# Editing an antibody against a phage regulatory protein

A helical surface that mixes charged side chains with leucines and valines poses an awkward chemical problem. A binder has to cover the greasy parts without stranding the neighbouring polar groups away from water. The antibody Fv in this series faced such a site on a phage regulatory protein from Bacillota.

Target: MGDVELRKLRTKLGYTQETLGERIGVEQPYISRLENGEIEFMTIGKLKKLSHALQVHPVKLLEILLKEERKGKKNGCL

Starting design: VH: QVQLVQSGAEVKKPGASVKVSCKGSGYTFTDNAIHWVRQAPGQRLEWIGEILTESDQAKYNQKFKGRVTLTVDISASTAYMELSSLRSEDTAVYYCARPGDYDTEYSTEIWGQGTLVTVSS VL: DVVMTQSPLSLPVTPGEPASISCRSSQSLEVAKDINYLNWYLQKPGQSPQLLIYGASNRVSGVPDRFSGSGSGTDFTLKISRVEAEDVGVYYCMQTLQMPFTFGQGTKVEIK

Co-folded model of the target and the binder:
């Protein structure tokens, strides 16, 4: 209940990975990597654009992204 | 200061078209989408659509699809809403708005002053 | 479309007394804990709407702290702890989860 996933925000807002990417000026693989916890290539500029698109404070969005990164490292997939 | 300034009131006959302008100032125009909302007399606010100012991509309330066209002129920092095939029930105040990103000085949501469009014979 | 229903539609208040406005959505606006896509607006007589509360409970900078928003999922409340004369106007809730974005009917707050 307390966990938030970037995928949930995107899909509930009606975005595909491609259409969210178009909104913030990136290609679909960029969004896919973020949703899989690969955030090391994220820039502050893209964080701000993503926060606008998802209607979430940039600090809260970063918290969400860091939680997804930690899950990926725990699972050994990343 | 951040402002959205709209074009003046219009009186139109049924079947005509109207084009309302919305000029943004005091912020980087391409940082935010422009939304269009209308309010008929005594009625609730109604969302018309959104245009992404950087990519010129628009999304529309399907109620208006086919009759409304949203465009931008980035060099003029101006968004436009054109509504065609006007009917008397299109009489309303039309607003543009820049929704905020909620967390910066540029996140304050700003509304234009409204443009009255009257459609009558 | 997501249907937004406000209650009451008319709310006469005595200055200094509290006011409470309910907003219900036909589907959940909550995507995650504390992330709800619900805004509150005030449209004062003769003016454009102004945003008071975003994300159900986040007060916009400059909005007096007598305004508070609460709720999640399908049920939301705007409270004014002590109504002042400047608070008169029509209050709208708006969902921003799903296009087309939709507003409630409005609640007219007036001094009795």
């Amino acid at each position: 209940m307390g966990d938030v996933e970037l995928r949930k925000l995107r899909t509930k807002l009606g975005y595909t990975q491609e259409t969210l990417g178009e909104r913030i000026g990136v290609e679909q693989p960029y969004i896919s990597r973020l949703e899989n916890g690969e955030i090391e290539f994220m820039t502050i500029g893209k964080l701000k654009k993503l926060s606008h698109a998802l209607q979430v404070h940039p600090v809260k969005l970063l918290e969400i992204l860091l939680k997804e990164e930690r899950k990926g490292k725990k699972n050994g997939c990343l | 200061q951040v402002q959205l300034v709209q074009s003046g009131a219009e009186v139109k006959k049924p079947g005509a078209s109207v084009k309302v302008s919305c000029k943004g100032s005091g912020y980087t125009f391409t940082d935010n989408a422009i939304h269009w909302v209308r309010q008929a007399p005594g009625q609730r606010l109604e969302w018309i659509g959104e245009i992404l100012t950087e990519s010129d991509q628009a999304k529309y309330n399907q109620k208006f699809k086919g009759r409304v066209t949203l465009t931008v002129d980035i060099s003029a920092s101006t968004a436009y809403m054109e509504l065609s095939s006007l009917r008397s029930e299109d009489t309303a105040v039309y607003y543009c708005a820049r929704p905020g990103d909620y967390d910066t000085e540029y996140s304050t949501e700003i509304w234009g002053q409204g443009t009255l469009v009257t459609v009558s014979s | 479309d997501v249907v937004m229903t406000q209650s009451p539609l008319s709310l006469p208040v005595t200055p200094g007394e509290p006011a409470s406005i309910s907003c219900r959505s036909s589907q959940s606006l909550e995507v995650a804990k504390d992330i709800n896509y619900l805004n509150w607006y005030l449209q004062k007589p003769g003016q454009s709407p102004q945003l008071l509360i975003y994300g159900a409970s986040n007060r916009v900078s400059g909005v007096p702290d007598r305004f508070s928003g609460s709720g999640s999922g399908t049920d939301f409340t705007l409270k004014i702890s002590r109504v002042e004369a400047e608070d008169v106007g029509v209050y709208y809730c708006m969902q921003t989860l799903q296009m087309p974005f939709t507003f409630g009917q409005g609640t007219k707050v007036e001094i009795k």

Antibody residues carry the prefix H: for the heavy chain or L: for the light chain, and target residues have none. Numbering runs sequentially along each chain, with no antibody scheme applied. Every verdict on binding came from a prediction about the interface, so structures and outcomes alike were computed rather than measured. Each round compared one edit with the reference, the best design up to that point.

## Round 1: L:Tyr37 to His

Changing L:Tyr37 to His was predicted to destabilize the complex. The tyrosine had rested against Leu13 and Gln55 and hydrogen-bonded to the backbone of Leu54. The variant could not be placed reliably, but a shorter ring would plausibly fall short of that backbone.

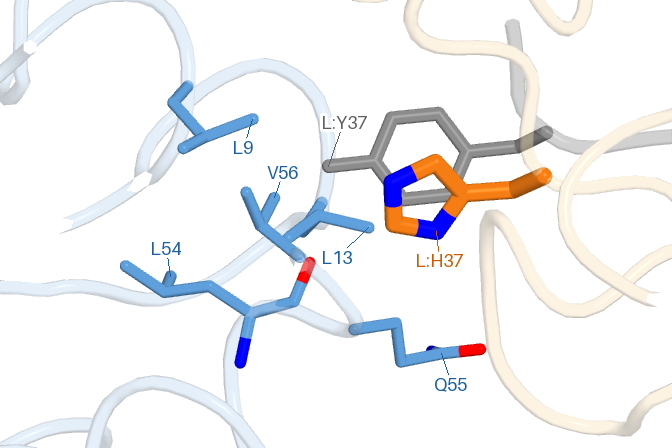
L:Tyr37 to His near Leu13, Leu54 and Gln55, with the old side chain gray, the new one orange and target residues blue. The close-ups each come from a single predicted structure, whose polar contacts are dashed; the discussion ignores those that don't recur across predictions.

## Round 2: L:Leu97 to Glu

The edit of L:Leu97 to Glu was predicted to be strongly deleterious. Leucine had lain against Lys12, and the variant yielded no trustworthy binding geometry. An acid beside a lysine can look attractive, but much of lysine is hydrocarbon, and that stretch probably suited a nonpolar neighbour.

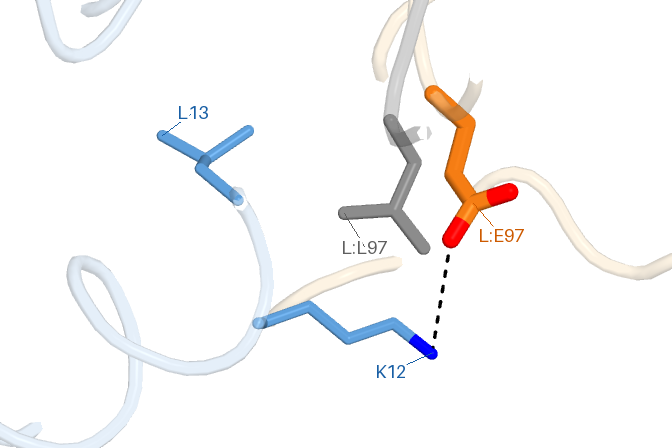
L:Leu97 to Glu beside Lys12 and Leu13.

## Round 3: H:Asp103 to Leu

Switching H:Asp103 to Leu was predicted to be neutral. Aspartate had only grazed His57 and Pro58, whereas leucine settled against Lys48 and Pro58. The added packing brought no evident benefit, and the starting design remained the reference.

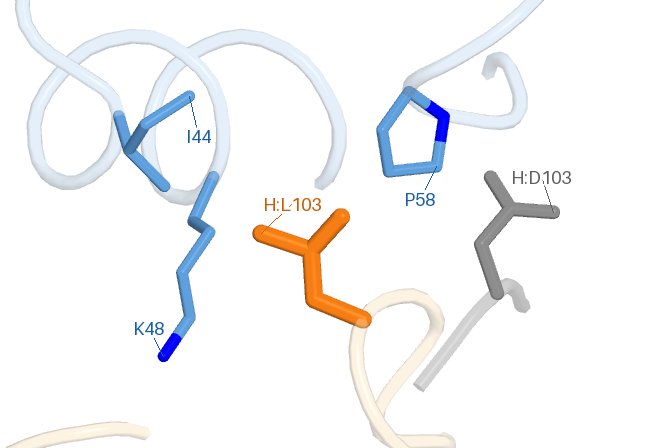
H:Asp103 to Leu near Ile44, Lys48 and Pro58, with the old binder laid onto the new pose.

## Round 4: L:Thr96 to His

For L:Thr96 to His, the prediction was a less stable complex. Threonine had hydrogen-bonded to Gln55 through both its backbone and its side chain. The variant's pose was uncertain, though a ring may have been a poor substitute for a small, well-placed hydroxyl.

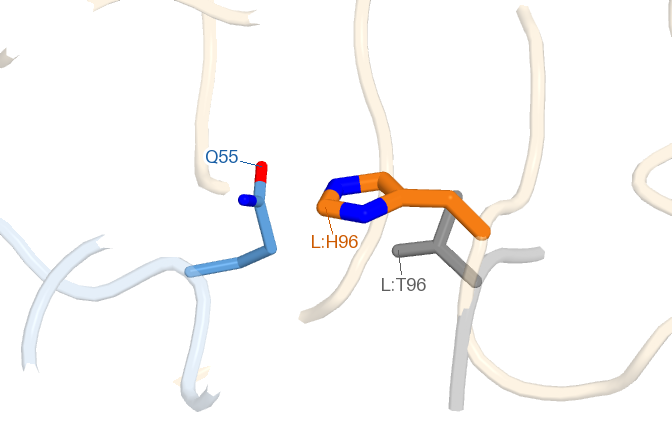
L:Thr96 to His beside Gln55.

## Round 5: L:Thr96 to Phe

Changing L:Thr96 to Phe was also predicted to be deleterious, again without a dependable pose. Phenylalanine had no side-chain group to replace threonine's hydrogen bond to Gln55. Since polar and nonpolar rings both fared poorly, size and geometry probably mattered here.

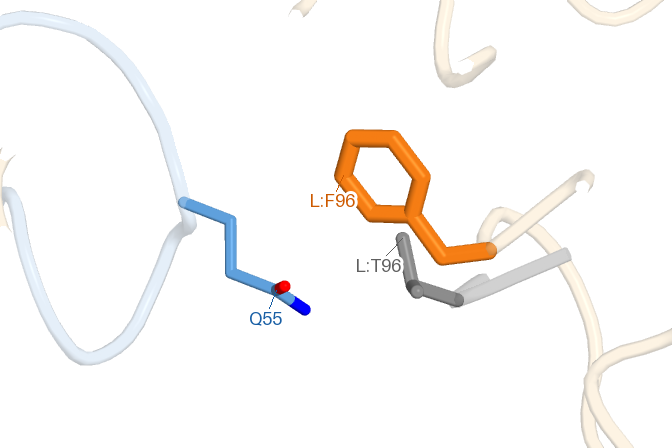
L:Thr96 to Phe beside Gln55.

## Round 6: H:Gln57 to Lys

The edit of H:Gln57 to Lys was predicted to stabilize the complex, and it entered the reference. In CDR-H2, glutamine had merely brushed Glu22. Lysine lay against that glutamate and formed a salt bridge with it, making charge pairing the likely explanation. Elsewhere, the backbone of H:Tyr102 gained a hydrogen bond to the target's His57.

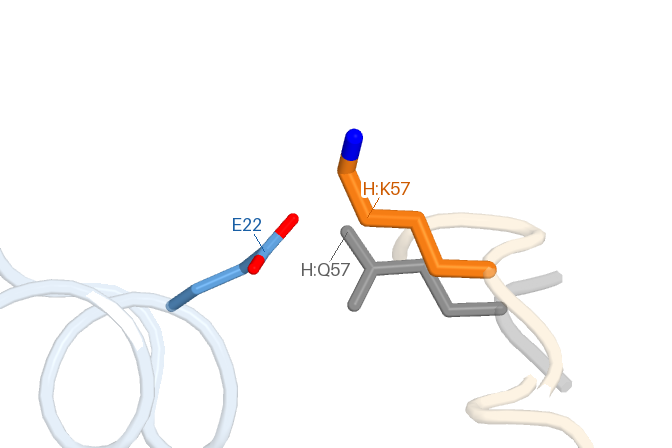
H:Gln57 to Lys beside Glu22.

## Round 7: H:Glu50 to Arg

Turning H:Glu50 to Arg was predicted to destabilize the complex severely. The glutamate had formed a salt bridge with Arg23. No reliable arrangement emerged for the variant, but reversing the charge presumably replaced that attraction with repulsion between arginines.

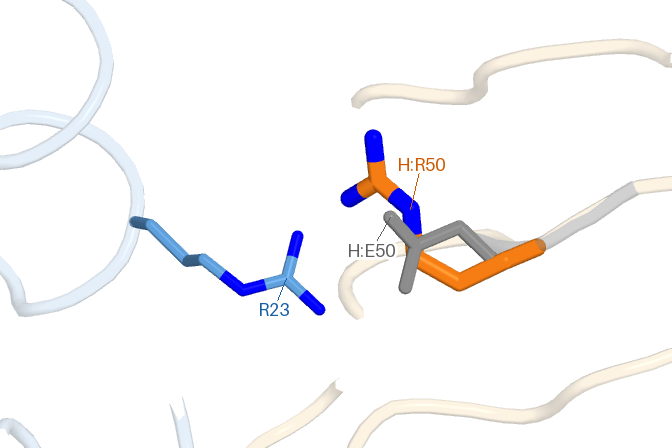
H:Glu50 to Arg near Arg23, with the variant laid onto the earlier design's pose.

## Round 8: L:Val31 to Leu

Changing L:Val31 to Leu was predicted to be highly deleterious. Valine had nestled against Lys8, Leu9 and Lys12, with its backbone hydrogen-bonded to Lys8. Leucine kept Leu9 and Lys12 and reached Leu13, but let go of Lys8. L:Ile35 also parted from Leu9, and H:Tyr102 lost its backbone bond to His57. One extra carbon seemed enough to disturb the fit well beyond CDR-L1.

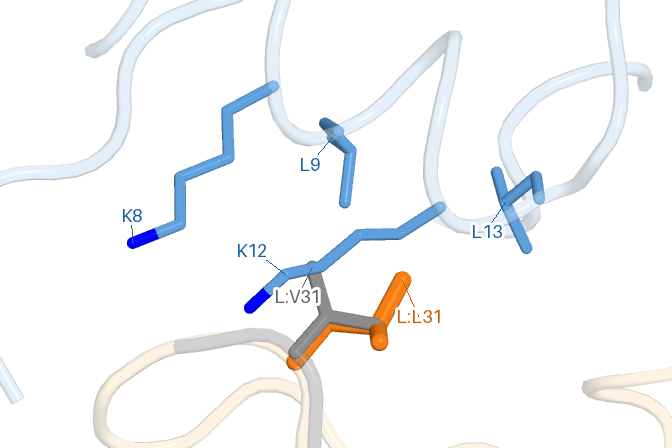
L:Val31 to Leu among Lys8, Leu9, Lys12 and Leu13.

## Round 9: H:Tyr102 to Ile

With H:Tyr102 changed to Ile, the complex was predicted to lose stability. This CDR-H3 tyrosine had contacted His52 and Gln55 and made a backbone hydrogen bond to His57. Isoleucine leaned only on Pro58, suggesting that a compact, branched side chain could not cover the same surface as the ring.

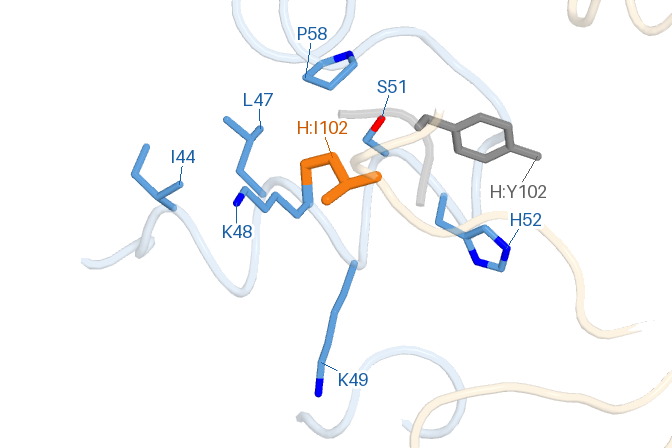
H:Tyr102 to Ile near Ser51, His52 and Pro58, with the old binder laid onto the new pose.

## Round 10: L:Lys33 to Pro

The prediction for L:Lys33 to Pro was neutral, and the edit was not kept. Neither residue held a lasting contact with the target, which may explain the tolerance. H:Tyr102 lost its packing against His52 at no apparent cost.

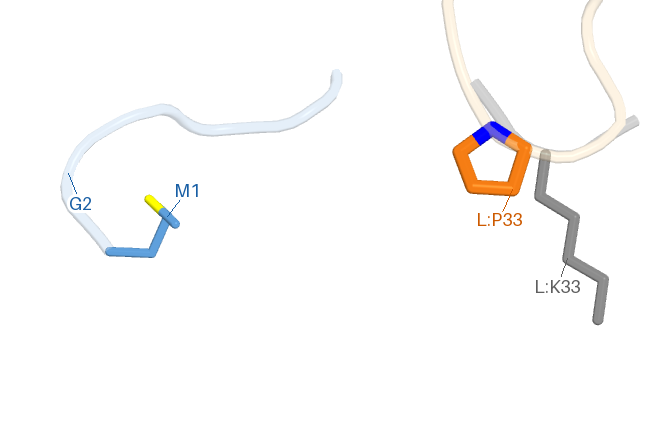
L:Lys33 to Pro with the target's Met1 and Gly2.

## Round 11: H:Gly100 to Ile

Changing H:Gly100 to Ile was predicted to be beneficial, and the variant became the reference. The contacts did not explain why: both residues only skimmed His52, and H:Tyr102 lost its backbone bond to His57. Replacing a flexible glycine may have restricted the shape of CDR-H3, but that remained conjecture.

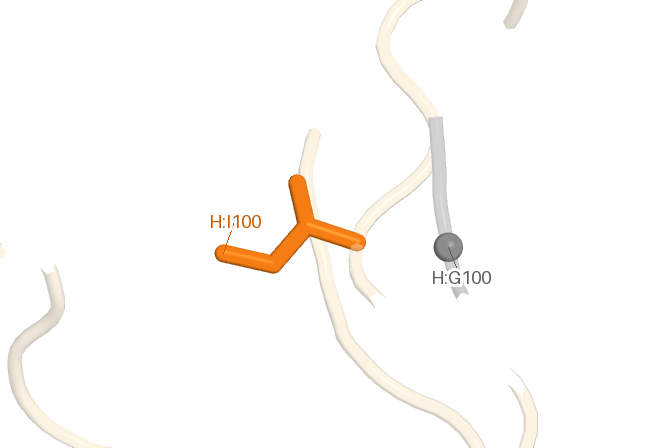
H:Gly100 to Ile, with no target residue close enough to be drawn.

## Round 12: H:Tyr102 to Ser

The edit of H:Tyr102 to Ser was predicted to destabilize the complex greatly. In this reference, tyrosine lay against His57 and Pro58. Serine instead touched Lys48 and hydrogen-bonded to its backbone and to Ser51. Such bonds compete with water, and they apparently could not repay the loss of the ring's packing.

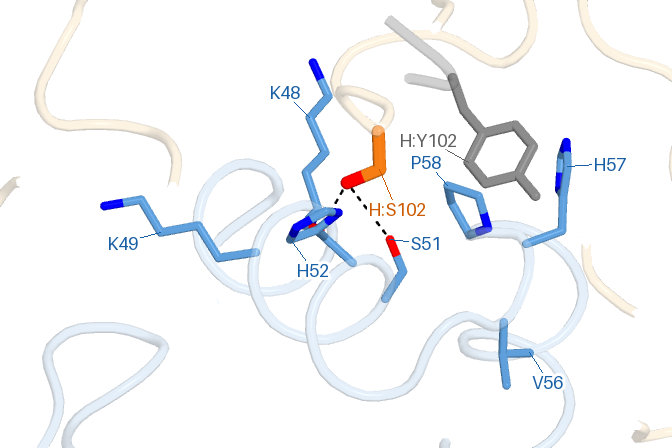
H:Tyr102 to Ser near Lys48, Ser51, His57 and Pro58.

## Round 13: L:Ala32 to Ile

Switching L:Ala32 to Ile was predicted to stabilize the complex, and the edit was carried forward. Alanine had no persistent target contact in the reference, while isoleucine reached Glu5, Lys8, Leu9 and Ile64. It probably filled unused space lined by nonpolar side chains and the carbon stems of charged ones. Nearby, L:Ile35 traded Leu9 for Val56, and L:Tyr37 picked up Leu9.

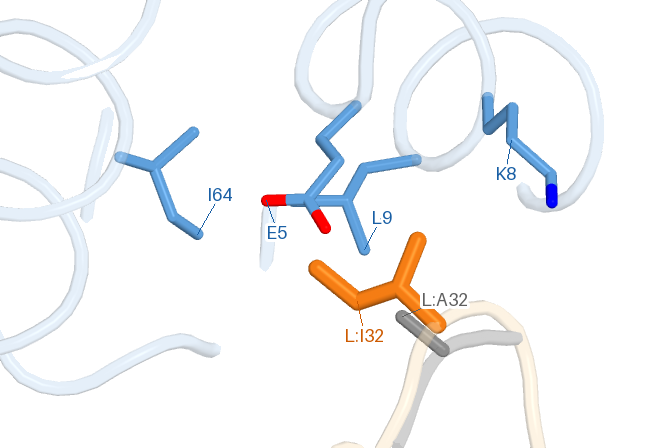
L:Ala32 to Ile among Glu5, Lys8, Leu9 and Ile64.

## Round 14: H:Tyr106 to Arg

Changing H:Tyr106 to Arg left the predicted stability about the same, so the reference stood. Neither side chain engaged the target steadily, which was probably why even a new charge made little difference.

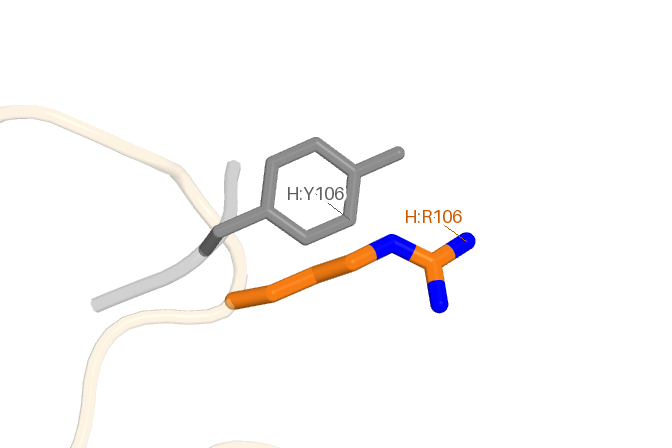
H:Tyr106 to Arg, with no target residue near enough to be drawn.

## Round 15: L:Ile32 to Leu

The swap of L:Ile32 to Leu was predicted to be neutral. Leucine retained Glu5, Lys8 and Leu9 but missed Ile64, and L:Ile35 slipped away from Val56. Nonpolar bulk seemed to matter more here than exact branching. Isoleucine stayed in the reference.

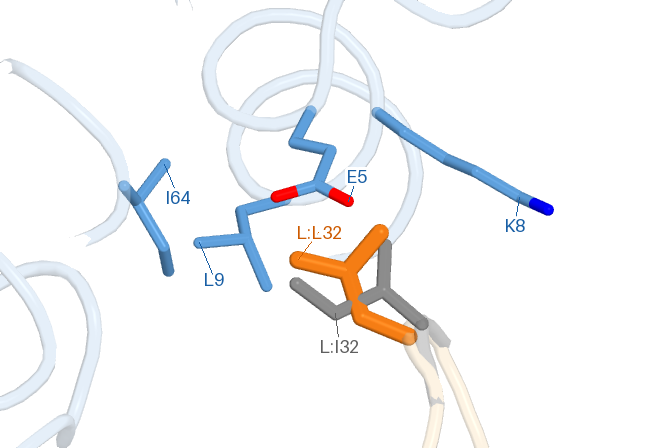
L:Ile32 to Leu among Glu5, Lys8, Leu9 and Ile64.

## Round 16: H:Tyr102 to Ala

Editing H:Tyr102 to Ala was predicted to be deleterious. By now the tyrosine spanned Ser51, His52, Val56, His57 and Pro58, of which alanine kept only Ser51 and His52. As with isoleucine and serine, the likely shortcoming was the absence of a broad ring.

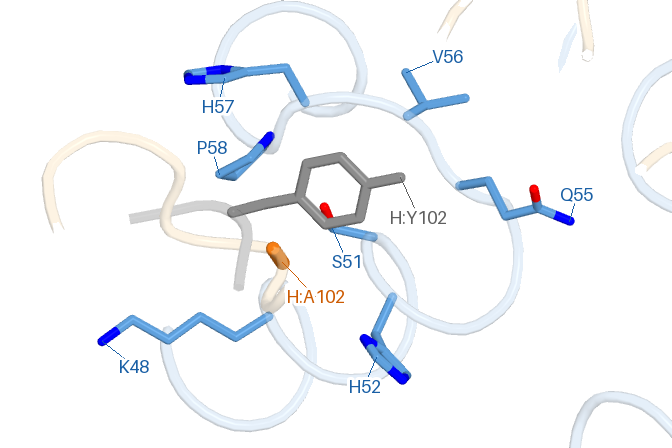
H:Tyr102 to Ala near Ser51, His52, Val56, His57 and Pro58.

## Round 17: L:Phe101 to Tyr

For L:Phe101 to Tyr, the predicted effect was neutral. Phenylalanine had scarcely reached Gln55, and tyrosine formed a hydrogen bond to it. That bond may only have offset the cost of taking a hydroxyl out of water, and the edit was not retained.

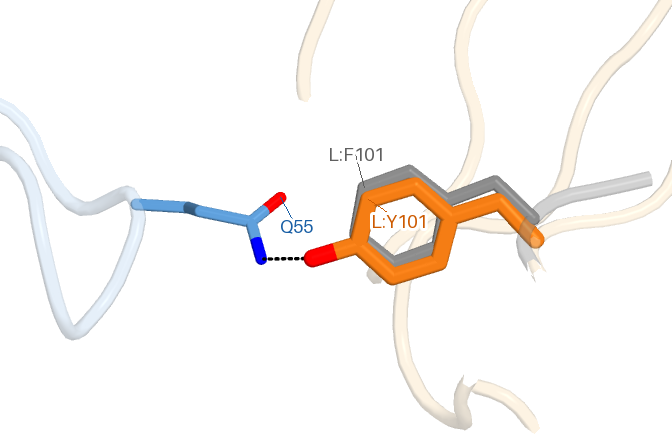
L:Phe101 to Tyr beside Gln55.

## The final design

The highest-ranked design combined H:Gln57 to Lys, H:Gly100 to Ile and L:Ala32 to Ile. It was predicted to form a far more stable complex than the start, and its interface was modelled with confidence.

Final design: VH: QVQLVQSGAEVKKPGASVKVSCKGSGYTFTDNAIHWVRQAPGQRLEWIGEILTESDKAKYNQKFKGRVTLTVDISASTAYMELSSLRSEDTAVYYCARPIDYDTEYSTEIWGQGTLVTVSS VL: DVVMTQSPLSLPVTPGEPASISCRSSQSLEVIKDINYLNWYLQKPGQSPQLLIYGASNRVSGVPDRFSGSGSGTDFTLKISRVEAEDVGVYYCMQTLQMPFTFGQGTKVEIK

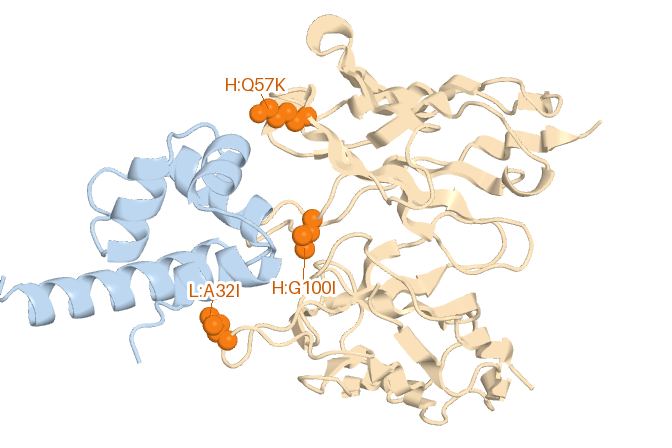
The whole final complex, with the target pale blue, the binder pale orange and side chains that differ from the start as orange spheres.

## What this target wants from a binder

In CDR-H2, the predictions favored complementary charges: an acid at H:50 facing Arg23 and a lysine at H:57 facing Glu22. H:Glu54 also paired with Lys49, although it was never varied. In CDR-H3, they favored the broad ring of H:Tyr102 over every smaller replacement tried, and isoleucine over glycine at H:100 for reasons the contacts left open.

On the light chain, they favored well-fitted nonpolar side chains along the helix bearing Lys8, Leu9, Lys12 and Leu13. That meant valine at L:31, isoleucine or leucine at L:32, and leucine at L:97. Beside this patch, L:Tyr37 and the small L:Thr96 supplied hydrogen bonds to the Leu54 backbone and to Gln55, respectively.

The predictions argued against a positive charge at H:50, an acid at L:97, rings at L:96, a shorter ring at L:37 and extra length at L:31. New contacts alone were no guarantee of predicted benefit, as H:103 and L:101 showed, so each had to be weighed against what the old residue had provided.